Designing a minibinder against a DUF177 domain-containing protein

The starting design is a 73-residue minibinder with two helices, and modelling finds no dependable way for it to sit on its target, a DUF177 domain-containing protein from Acidithrix. The target sequence may be just one domain of that protein.

Target: MSNRDFKVSVTKLLSHPGEPLEVELAGLIGDQFVSSAWVEEGSTTHLSGSLEAVHSGVMFSGVAKVNIVTECRRCLCHSKADLVVEIRELFESDYKEDEGDTYPIHGEFVDLEEMVRDAVVLALPPAPLCKEECAGLCVTCGVDKNLVSCGHDNQGRDPRFSILDQLR

Starting design: QIIIKKIIKLKELKDEILENLQKEYQRLIKENPDDPKERRRIKKIYRKILSKIIKIFNSPIQFLIEILKKKLQ

Computed backbone of the complex, before any changes:
């Protein structure tokens, strides 16, 4: 499937390098997932900013806005949140092998999609909490200690109903 | 109970490793404020390491979850 939502022509920018190119884009960046946080399926990512010609290529400066879901690291509950990511990245004319130092300019276009995906993945919280004081799950019976007081010790209980409900 | 304890312990270890990795990444980025190629290199290395750690932990966690679901059915 062709995804053109983040492709921008830079022909005019390169012809008139003193005039920044403003962009306002919206599209899907696919499944982005870091441990206990991910981009909400089907949600639209909004990218706004400017492209400027610089000595070494084209510089993007702006922000991406994305809806995410987090899973609490202690109680495993899911929450929705908005993530705003500031982005500043360089695009260069690219025949320079696979060095990974910059993003490529493809002929007369830049594709901002990989840049946005990378920025979002780097900004996703790796181990979020639903609240700072979250008590988490009982390691013995698996109940959510924010909701119930189990008073548990080493007695075996059947924990399947609590933790499985939260693992979807 | 042993399966649930293993899942929780693996998630806690993964969380600690990822938080420490992100702290080190932020430190390295702050140490290179005026070198865009070095900052880009650090970001790409961090993304590769992050992806590998997530894959290493998610496979056994998912495996244990599937075992737990089968035992409860």
């Amino acid at each position: 499937m062709s995804n053109r939502d983040f492709k921008v022509s830079v022909t005019k920018l390169l012809s008139h390098p003193g005039e920044p190119l403003e962009v306002e884009l919206a599209g899907l960046i696919g499944d982005q997932f870091v441990s206990s946080a991910w981009v909400e399926e089907g949600s639209t990512t909004h990218l706004s900013g400017s492209l400027e010609a610089v000595h070494s290529g084209v510089m993007f400066s702006g922000v991406a806005k994305v809806n995410i879901v987090t899973e609490c690291r202690r109680c495993l509950c899911h929450s929705k949140a908005d993530l705003v990511v500031e982005i500043r990245e360089l695009f260069e004319s690219d025949y320079k092998e696979d060095e990974g130092d910059t993003y490529p300019i493809h002929g007369e276009f830049v594709d901002l999609e990989e840049m946005v995906r990378d920025a979002v993945v780097l900004a996703l919280p790796p181990a979020p909490l639903c609240k700072e004081e979250c008590a988490g799950l009982c390691v013995t019976c698996g109940v959510d200690k924010n909701l119930v007081s189990c008073g548990h010790d080493n007695q075996g209980r059947d924990p399947r109903f609590s933790i499985l409900d939260q693992l979807r | 109970q042993i399966i649930i304890k293993k899942i929780i312990k693996l998630k806690e270890l993964k969380d600690e490793i990822l938080e420490n990795l992100q702290k080190e990444y932020q430190r390295l980025i702050k140490e290179n404020p005026d070198d865009p190629k070095e900052r880009r290199r650090i970001k790409k290395i961090y993304r590769k390491i992050l992806s590998k750690i997530i894959k290493i932990f998610n496979s056994p966690i998912q495996f244990l979850i599937e075992i737990l679901k089968k035992k409860l059915q």

All structures and binding effects here come from computation rather than experiment. Each round makes substitutions in the binder and compares the variant with the baseline, the best design so far.

1. What does K11Q/K14T do? It replaces two lysines in the binder's first helix, whose partners cannot be assigned without a settled pose. Result: the variant ranks higher and becomes the baseline. Gln11 rests against target Arg73, and Thr14 grazes it. Removing positive charge near this arginine probably eases repulsion, though either substitution could be responsible.

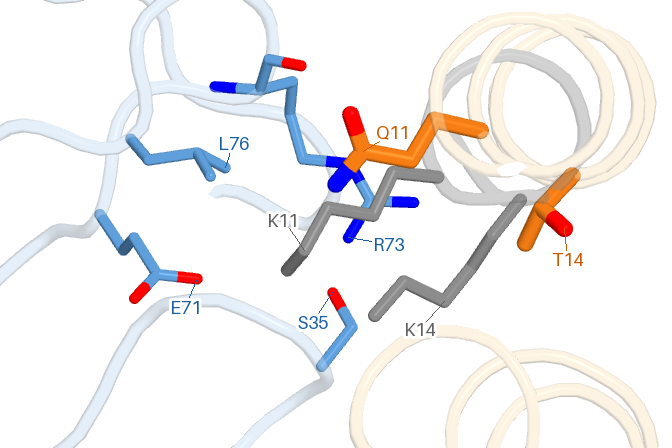
K11Q/K14T near target Ser35, Glu71, Arg73 and Leu76, with old side chains gray, new ones orange and target residues blue. In every panel, a dashed line is a polar contact in that particular model; the text goes by what most predictions agree on, which may be fewer bonds.

2. How does I2P/D15G fare in the first helix? Binder Ile2 has no lasting target contact, while Asp15 lies against target Ala127 and forms a salt bridge with target Arg73. Result: the pair is computed to be unfavorable and is dropped. The pose becomes uncertain. Glycine cannot make the salt bridge, and both new residues tend to destabilize helices, so either may contribute.

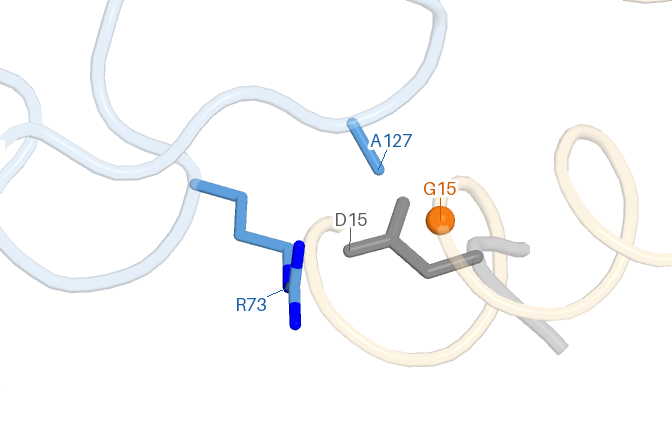
D15G with target Arg73 and Ala127.

3. What follows from L50R/K69R in the second helix? Binder Leu50 touches target Val34, and Lys69 has no regular partner. Result: the variant is expected to be a much stronger binder and becomes the baseline. Arg50 keeps the Val34 contact, adds target Leu122 and hydrogen-bonds to the target's Val121 backbone, while Arg69 meets target Leu137. The pose shifts, bringing binder Glu19 onto target Pro126 and Ala127 but costing binder Arg41 its salt bridge with target Asp101. Arginine may suit these sites because its long stem can cover nonpolar groups while its tip donates hydrogen bonds.

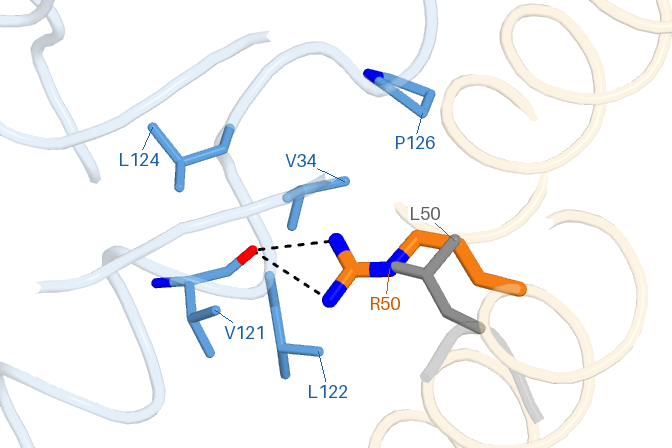
L50R with target Val34, Val121, Leu122, Leu124 and Pro126.

4. What is the effect of K9Y/R50L? Binder Lys9, in the first helix, makes no consistent contact; Arg50 engages target Val34, Val121 and Leu122. Result: the pair is predicted to weaken binding greatly and is discarded. Tyr9 finds no partner, and Leu50 retains only Val34. The pose moves, and binder Glu19 and Gln22 lose backbone hydrogen bonds to the target. The loss of arginine's reach and polar tip is the likelier cause.

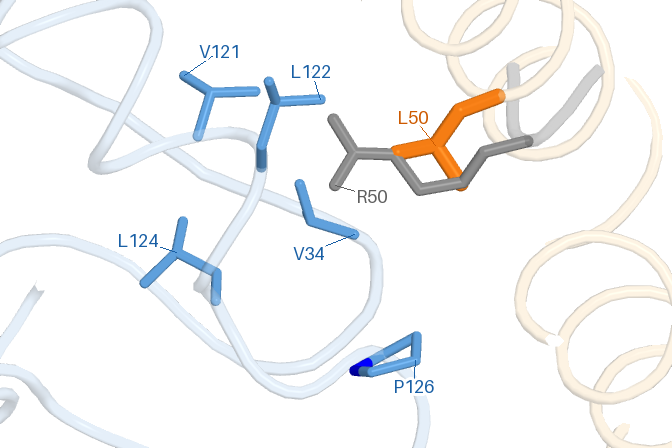
R50L with target Val34, Val121, Leu122, Leu124 and Pro126.

5. Where does E16R/R39W lead? Binder Glu16, in the first helix, has no stable partner, while Arg39, in the second, hydrogen-bonds to the backbone of target Arg88. Result: the variant ranks lower, so the baseline stays. Arg16 is also unengaged. Trp39 leans on target Met59 and Arg88 without the hydrogen bond, and binder Glu19 loses its bond to target Ala127. The added bulk apparently does not repay these polar losses.

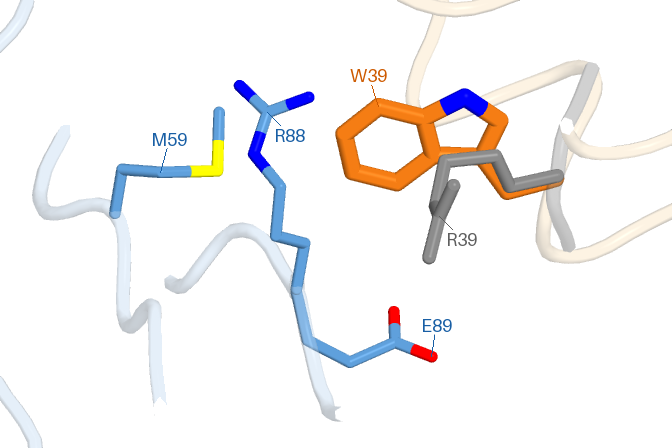
R39W with target Met59, Arg88 and Glu89.

6. What happens with Y25W/R69D? Binder Tyr25, in the first helix, sits against target Leu122, and Arg69 against target Leu137. Result: this is computed to be highly unfavorable and is set aside. Trp25 still meets Leu122, but Asp69 makes no lasting contact, and binder Gln62 loses its hydrogen bond to target Arg73. Aspartate is probably too short to reach Leu137, though the larger ring at 25 may also matter.

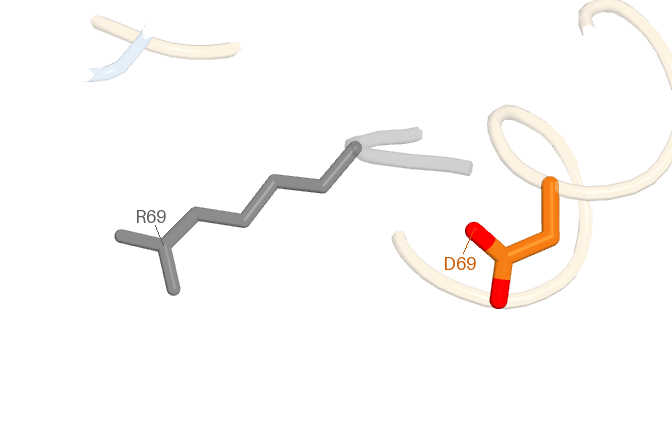
R69D, with the old binder laid onto the new pose and no target residue near enough to draw.

7. How does the interface respond to Q1N/R39Y? Gln1, at the binder's tip, hydrogen-bonds to target Thr140, and Arg39 to the target's Arg88 backbone. Result: the variant is expected to be a far weaker binder and is not kept. No reliable pose emerges. This second aromatic replacement for Arg39 suggests that the position prefers a flexible hydrogen-bond donor, although the shorter Asn1 could share the blame.

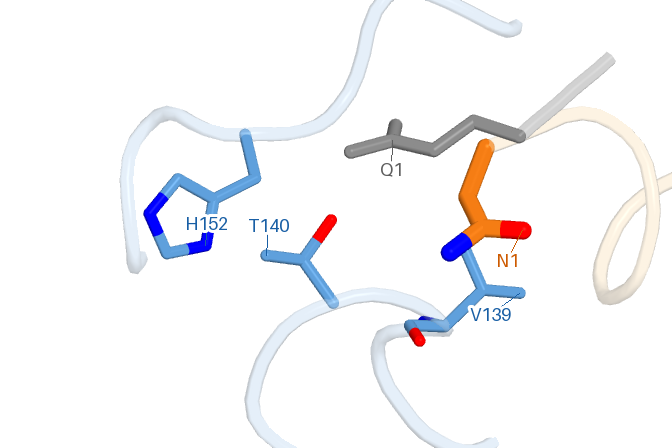
Q1N near target Val139, Thr140 and His152, with the variant laid onto the earlier design's pose.

8. What comes of E19I/Q22K in the first helix? Both binder residues touch target Pro126. Glu19 also contacts target Ala127 and bonds to its backbone, while Gln22 hydrogen-bonds to the backbone of target Leu122, Ala123 and Leu124. Result: the pair ranks far lower and is dropped. Ile19 keeps only nonpolar contact with Ala127; Lys22 keeps Pro126 and the Ala123 bond. Exposed backbone probably needs well-matched polar partners: glutamine both donates and accepts hydrogen bonds, lysine only donates, and isoleucine's side chain does neither.

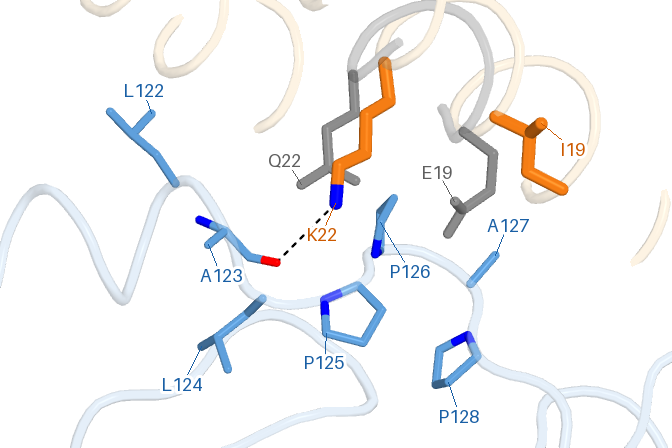
E19I/Q22K along the target stretch from Leu122 to Pro128.

9. What does K5H/D15R bring to the first helix? Binder Lys5 lies against target Val139, and Asp15 pairs with target Arg73. Result: the substitutions are predicted to weaken binding, leaving the baseline in place. His5 only brushes Val139. Arg15 touches target Ala127 and Leu129, but loses the salt bridge and sits near the like charge of target Arg74. The pose shifts, and binder Glu19 leaves target Pro126 and Ala127. Charge reversal beside these arginines is a plausible cause.

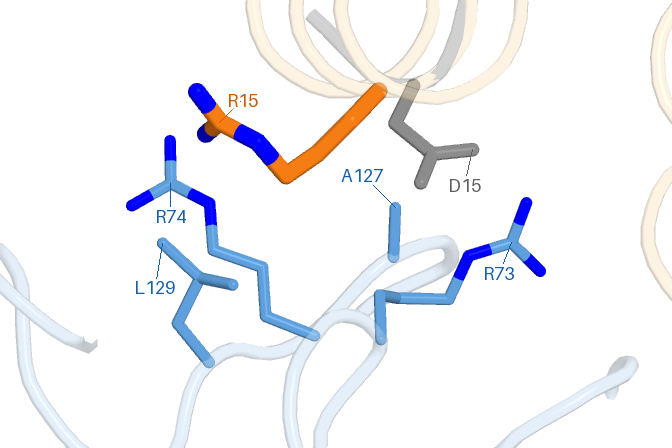
D15R with target Arg73, Arg74, Ala127 and Leu129.

10. How does R40Q/R50V play out in the second helix? Binder Arg40 contacts target Gly100 and Asp101, bonding to the Gly100 backbone; Arg50 bonds to the target's Val121 backbone. Result: the pair is computed to be strongly unfavorable and is discarded. The binder has no settled placement. Valine, like leucine earlier, lacks arginine's length and hydrogen bonding at 50, though the effect of Gln40 cannot be separated out.

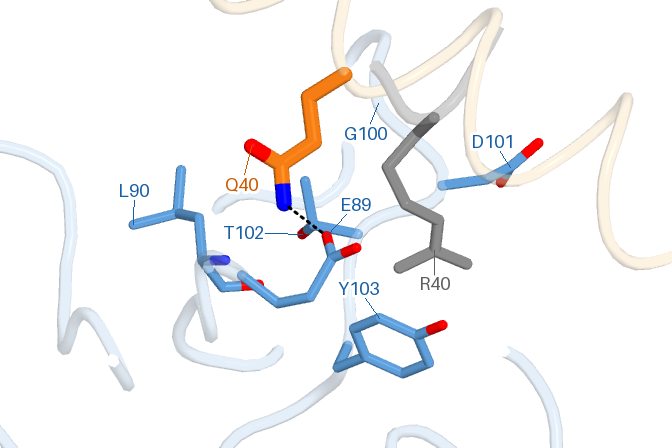
R40Q with target Glu89, Leu90 and the loop from Gly100 to Tyr103.

11. What about R40G/L72F? Binder Arg40 holds the target's Gly100 and Asp101, while Leu72, late in the second helix, skims target Val139 and Thr140. Result: the variant ranks about level, and the baseline stays. Gly40 scarcely reaches Asp101, while Phe72 covers target Thr140, Cys141 and Gly142. Either Arg40 is dispensable, which would point to Val50 in the previous round, or the new ring offsets its loss.

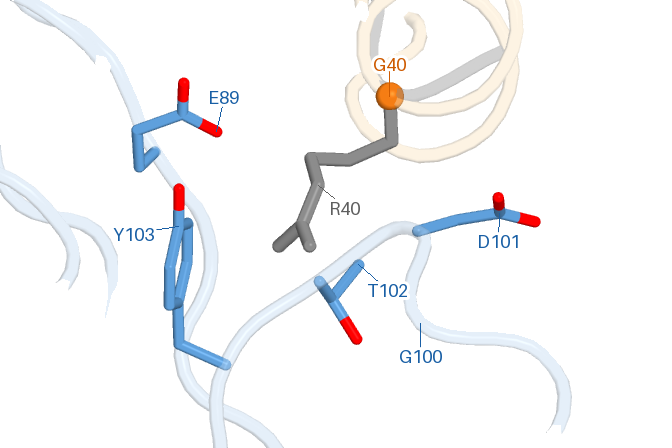
R40G with target Glu89 and the loop from Gly100 to Tyr103.

12. What does I4L do by itself? Binder Ile4, early in the first helix, rests on target Val139. Result: it is predicted to strengthen binding and joins the baseline. Leu4 touches the same valine, and binder Arg69 gains a hydrogen bond to the backbone of target Cys138. Leucine's different branching and greater helix preference may seat the binder better against this loop.

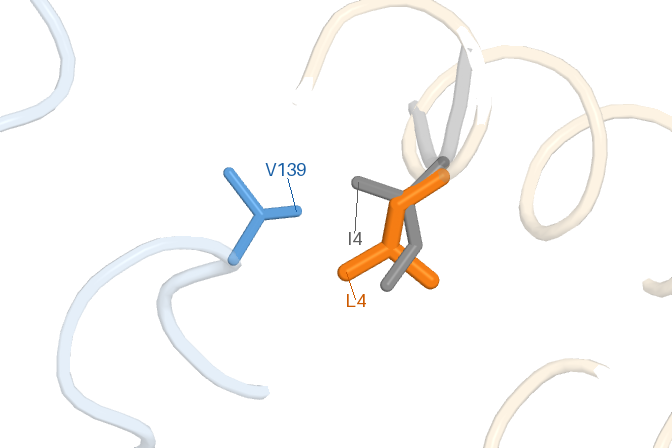
I4L with target Val139.

13. How does L4V/E12D compare? In the first helix, binder Leu4 meets target Val139, and Glu12 forms a salt bridge with target Arg74. Result: the variant is expected to be a much weaker binder and is dropped. Its pose cannot be pinned down. Both substitutions preserve chemical character but shorten the side chain, suggesting that reach matters at one or both positions.

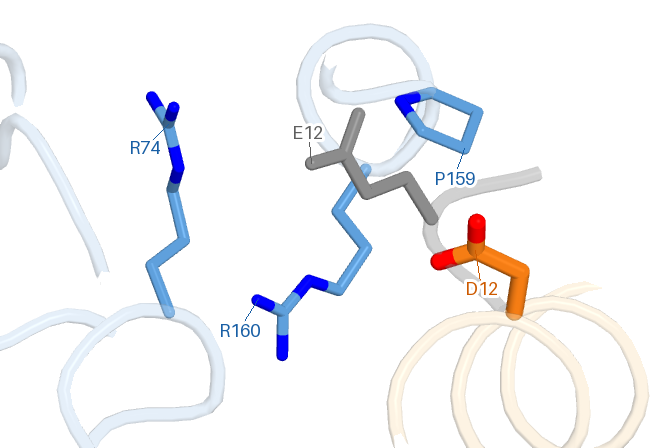
E12D with target Arg74, Pro159 and Arg160.

14. What is the effect of D15E alone? Binder Asp15 sits against target Arg73 and Ala127, salt-bridging the arginine. Result: the substitution ranks far lower and is not kept. No trustworthy pose remains. With the charge unchanged, the site appears to need aspartate's shorter geometry as well as its acidity.

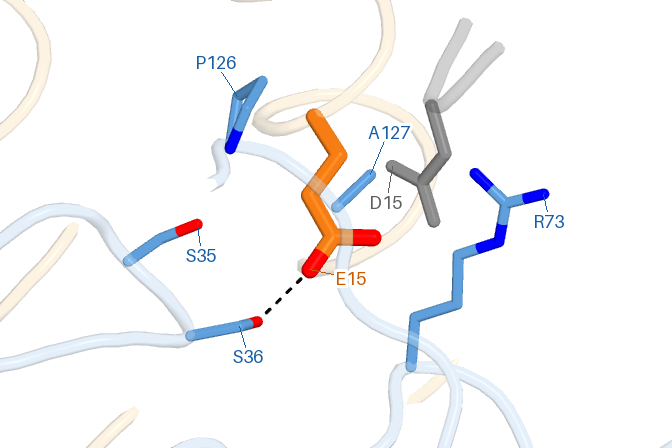
D15E with target Ser35, Ser36, Arg73, Pro126 and Ala127.

15. What happens with D15E/E19M? Binder Asp15 pairs with target Arg73, while Glu19 touches target Pro126 and bonds to the target's Ala127 backbone. Result: binding is predicted to weaken greatly, and the baseline stands. In a shifted pose, Glu15 pairs with target Arg74 instead, and binder Glu12 loses that partner. Met19 touches Ala127 without a hydrogen bond. The longer acid may displace its neighbor, and since D15E also fares badly alone, methionine's share is unclear.

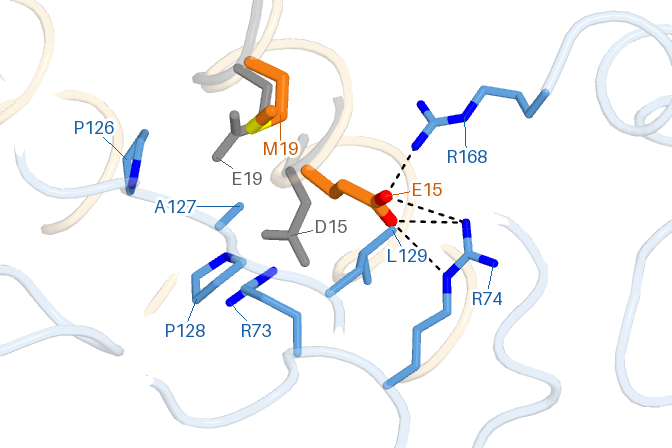
D15E/E19M near target Arg73, Arg74 and the stretch from Pro126 to Leu129.

16. How does L4H fare? Binder Leu4 makes a nonpolar contact with target Val139. Result: the substitution is computed to be unfavorable and is set aside. His4 still reaches Val139, but binder Arg69 loses its bond to target Cys138, and binder Glu12 no longer lies snugly against target Arg74. A flat, polar ring probably fits the valine less well than leucine does.

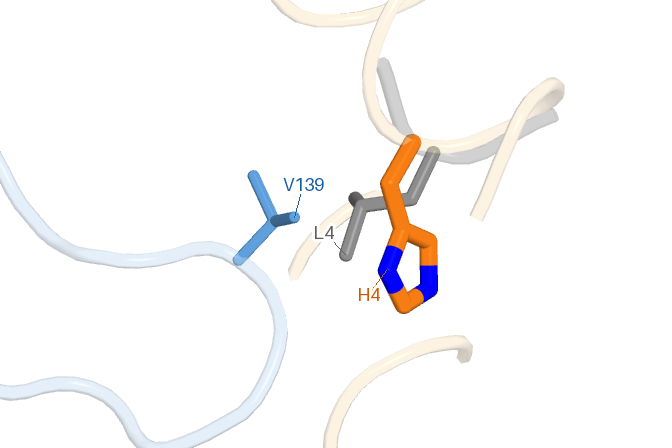
L4H with target Val139.

17. What does Q1N/K37R change? Binder Gln1 hydrogen-bonds to target Thr140, while Lys37, in the second helix, only grazes target Asp101. Result: predicted binding is essentially unchanged, and the baseline is retained. Asn1 gives up the bond and brushes target Val139; Arg37 forms a salt bridge with target Glu92. These effects may cancel or both be minor, which hints that Tyr39 was the larger problem in round 7.

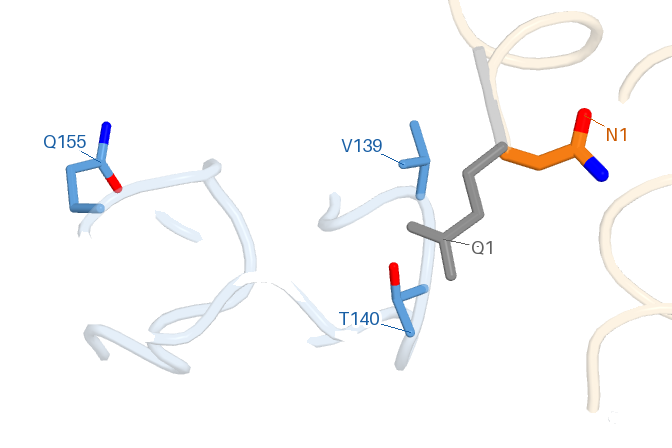
Q1N with target Val139, Thr140 and Gln155.

The best design overall comes from round 12 and carries I4L/K11Q/K14T/L50R/K69R. It ranks far higher than the start, and its interface is predicted with confidence.

Final design: QIILKKIIKLQELTDEILENLQKEYQRLIKENPDDPKERRRIKKIYRKIRSKIIKIFNSPIQFLIEILRKKLQ

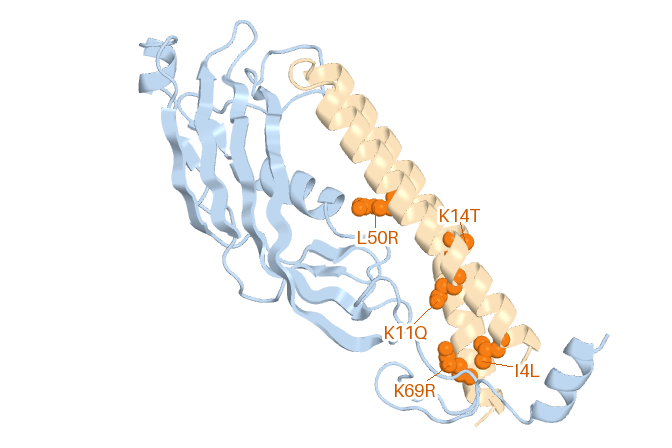
The whole final complex, with the target pale blue, the binder pale orange and side chains that differ from the start as orange spheres.

The predictions favor a binder that combines nonpolar contact with hydrogen bonds to the target's backbone from Val121 to Ala127. Binder Arg50, Gln22 and Glu19 supply those bonds, while Tyr25 and Tyr46 flank target Leu122. Beside target Arg73 and Arg74, the favored acids are a short Asp15 and a longer Glu12, with neutral residues at binder positions 11 and 14. The target loop from Leu137 to Val139 is best served by binder Leu4 and a long Arg69.

Along the second helix, binder Arg39 bonds to the target's Arg88 backbone, and Lys43, Lys44 and Arg47 pair with target Glu89, Asp101 and Asp118, although those salt bridges are not tested directly. Binder positions 1, 37, 40 and 72 look more tolerant.

The predictions argue against nonpolar replacements at binder positions 19 and 50, aromatic rings at 39, shorter side chains at 12 and 69, histidine at 4, and any change of length or charge at 15. The evidence is firmest for positions 4 and 15, where substitutions are tested alone.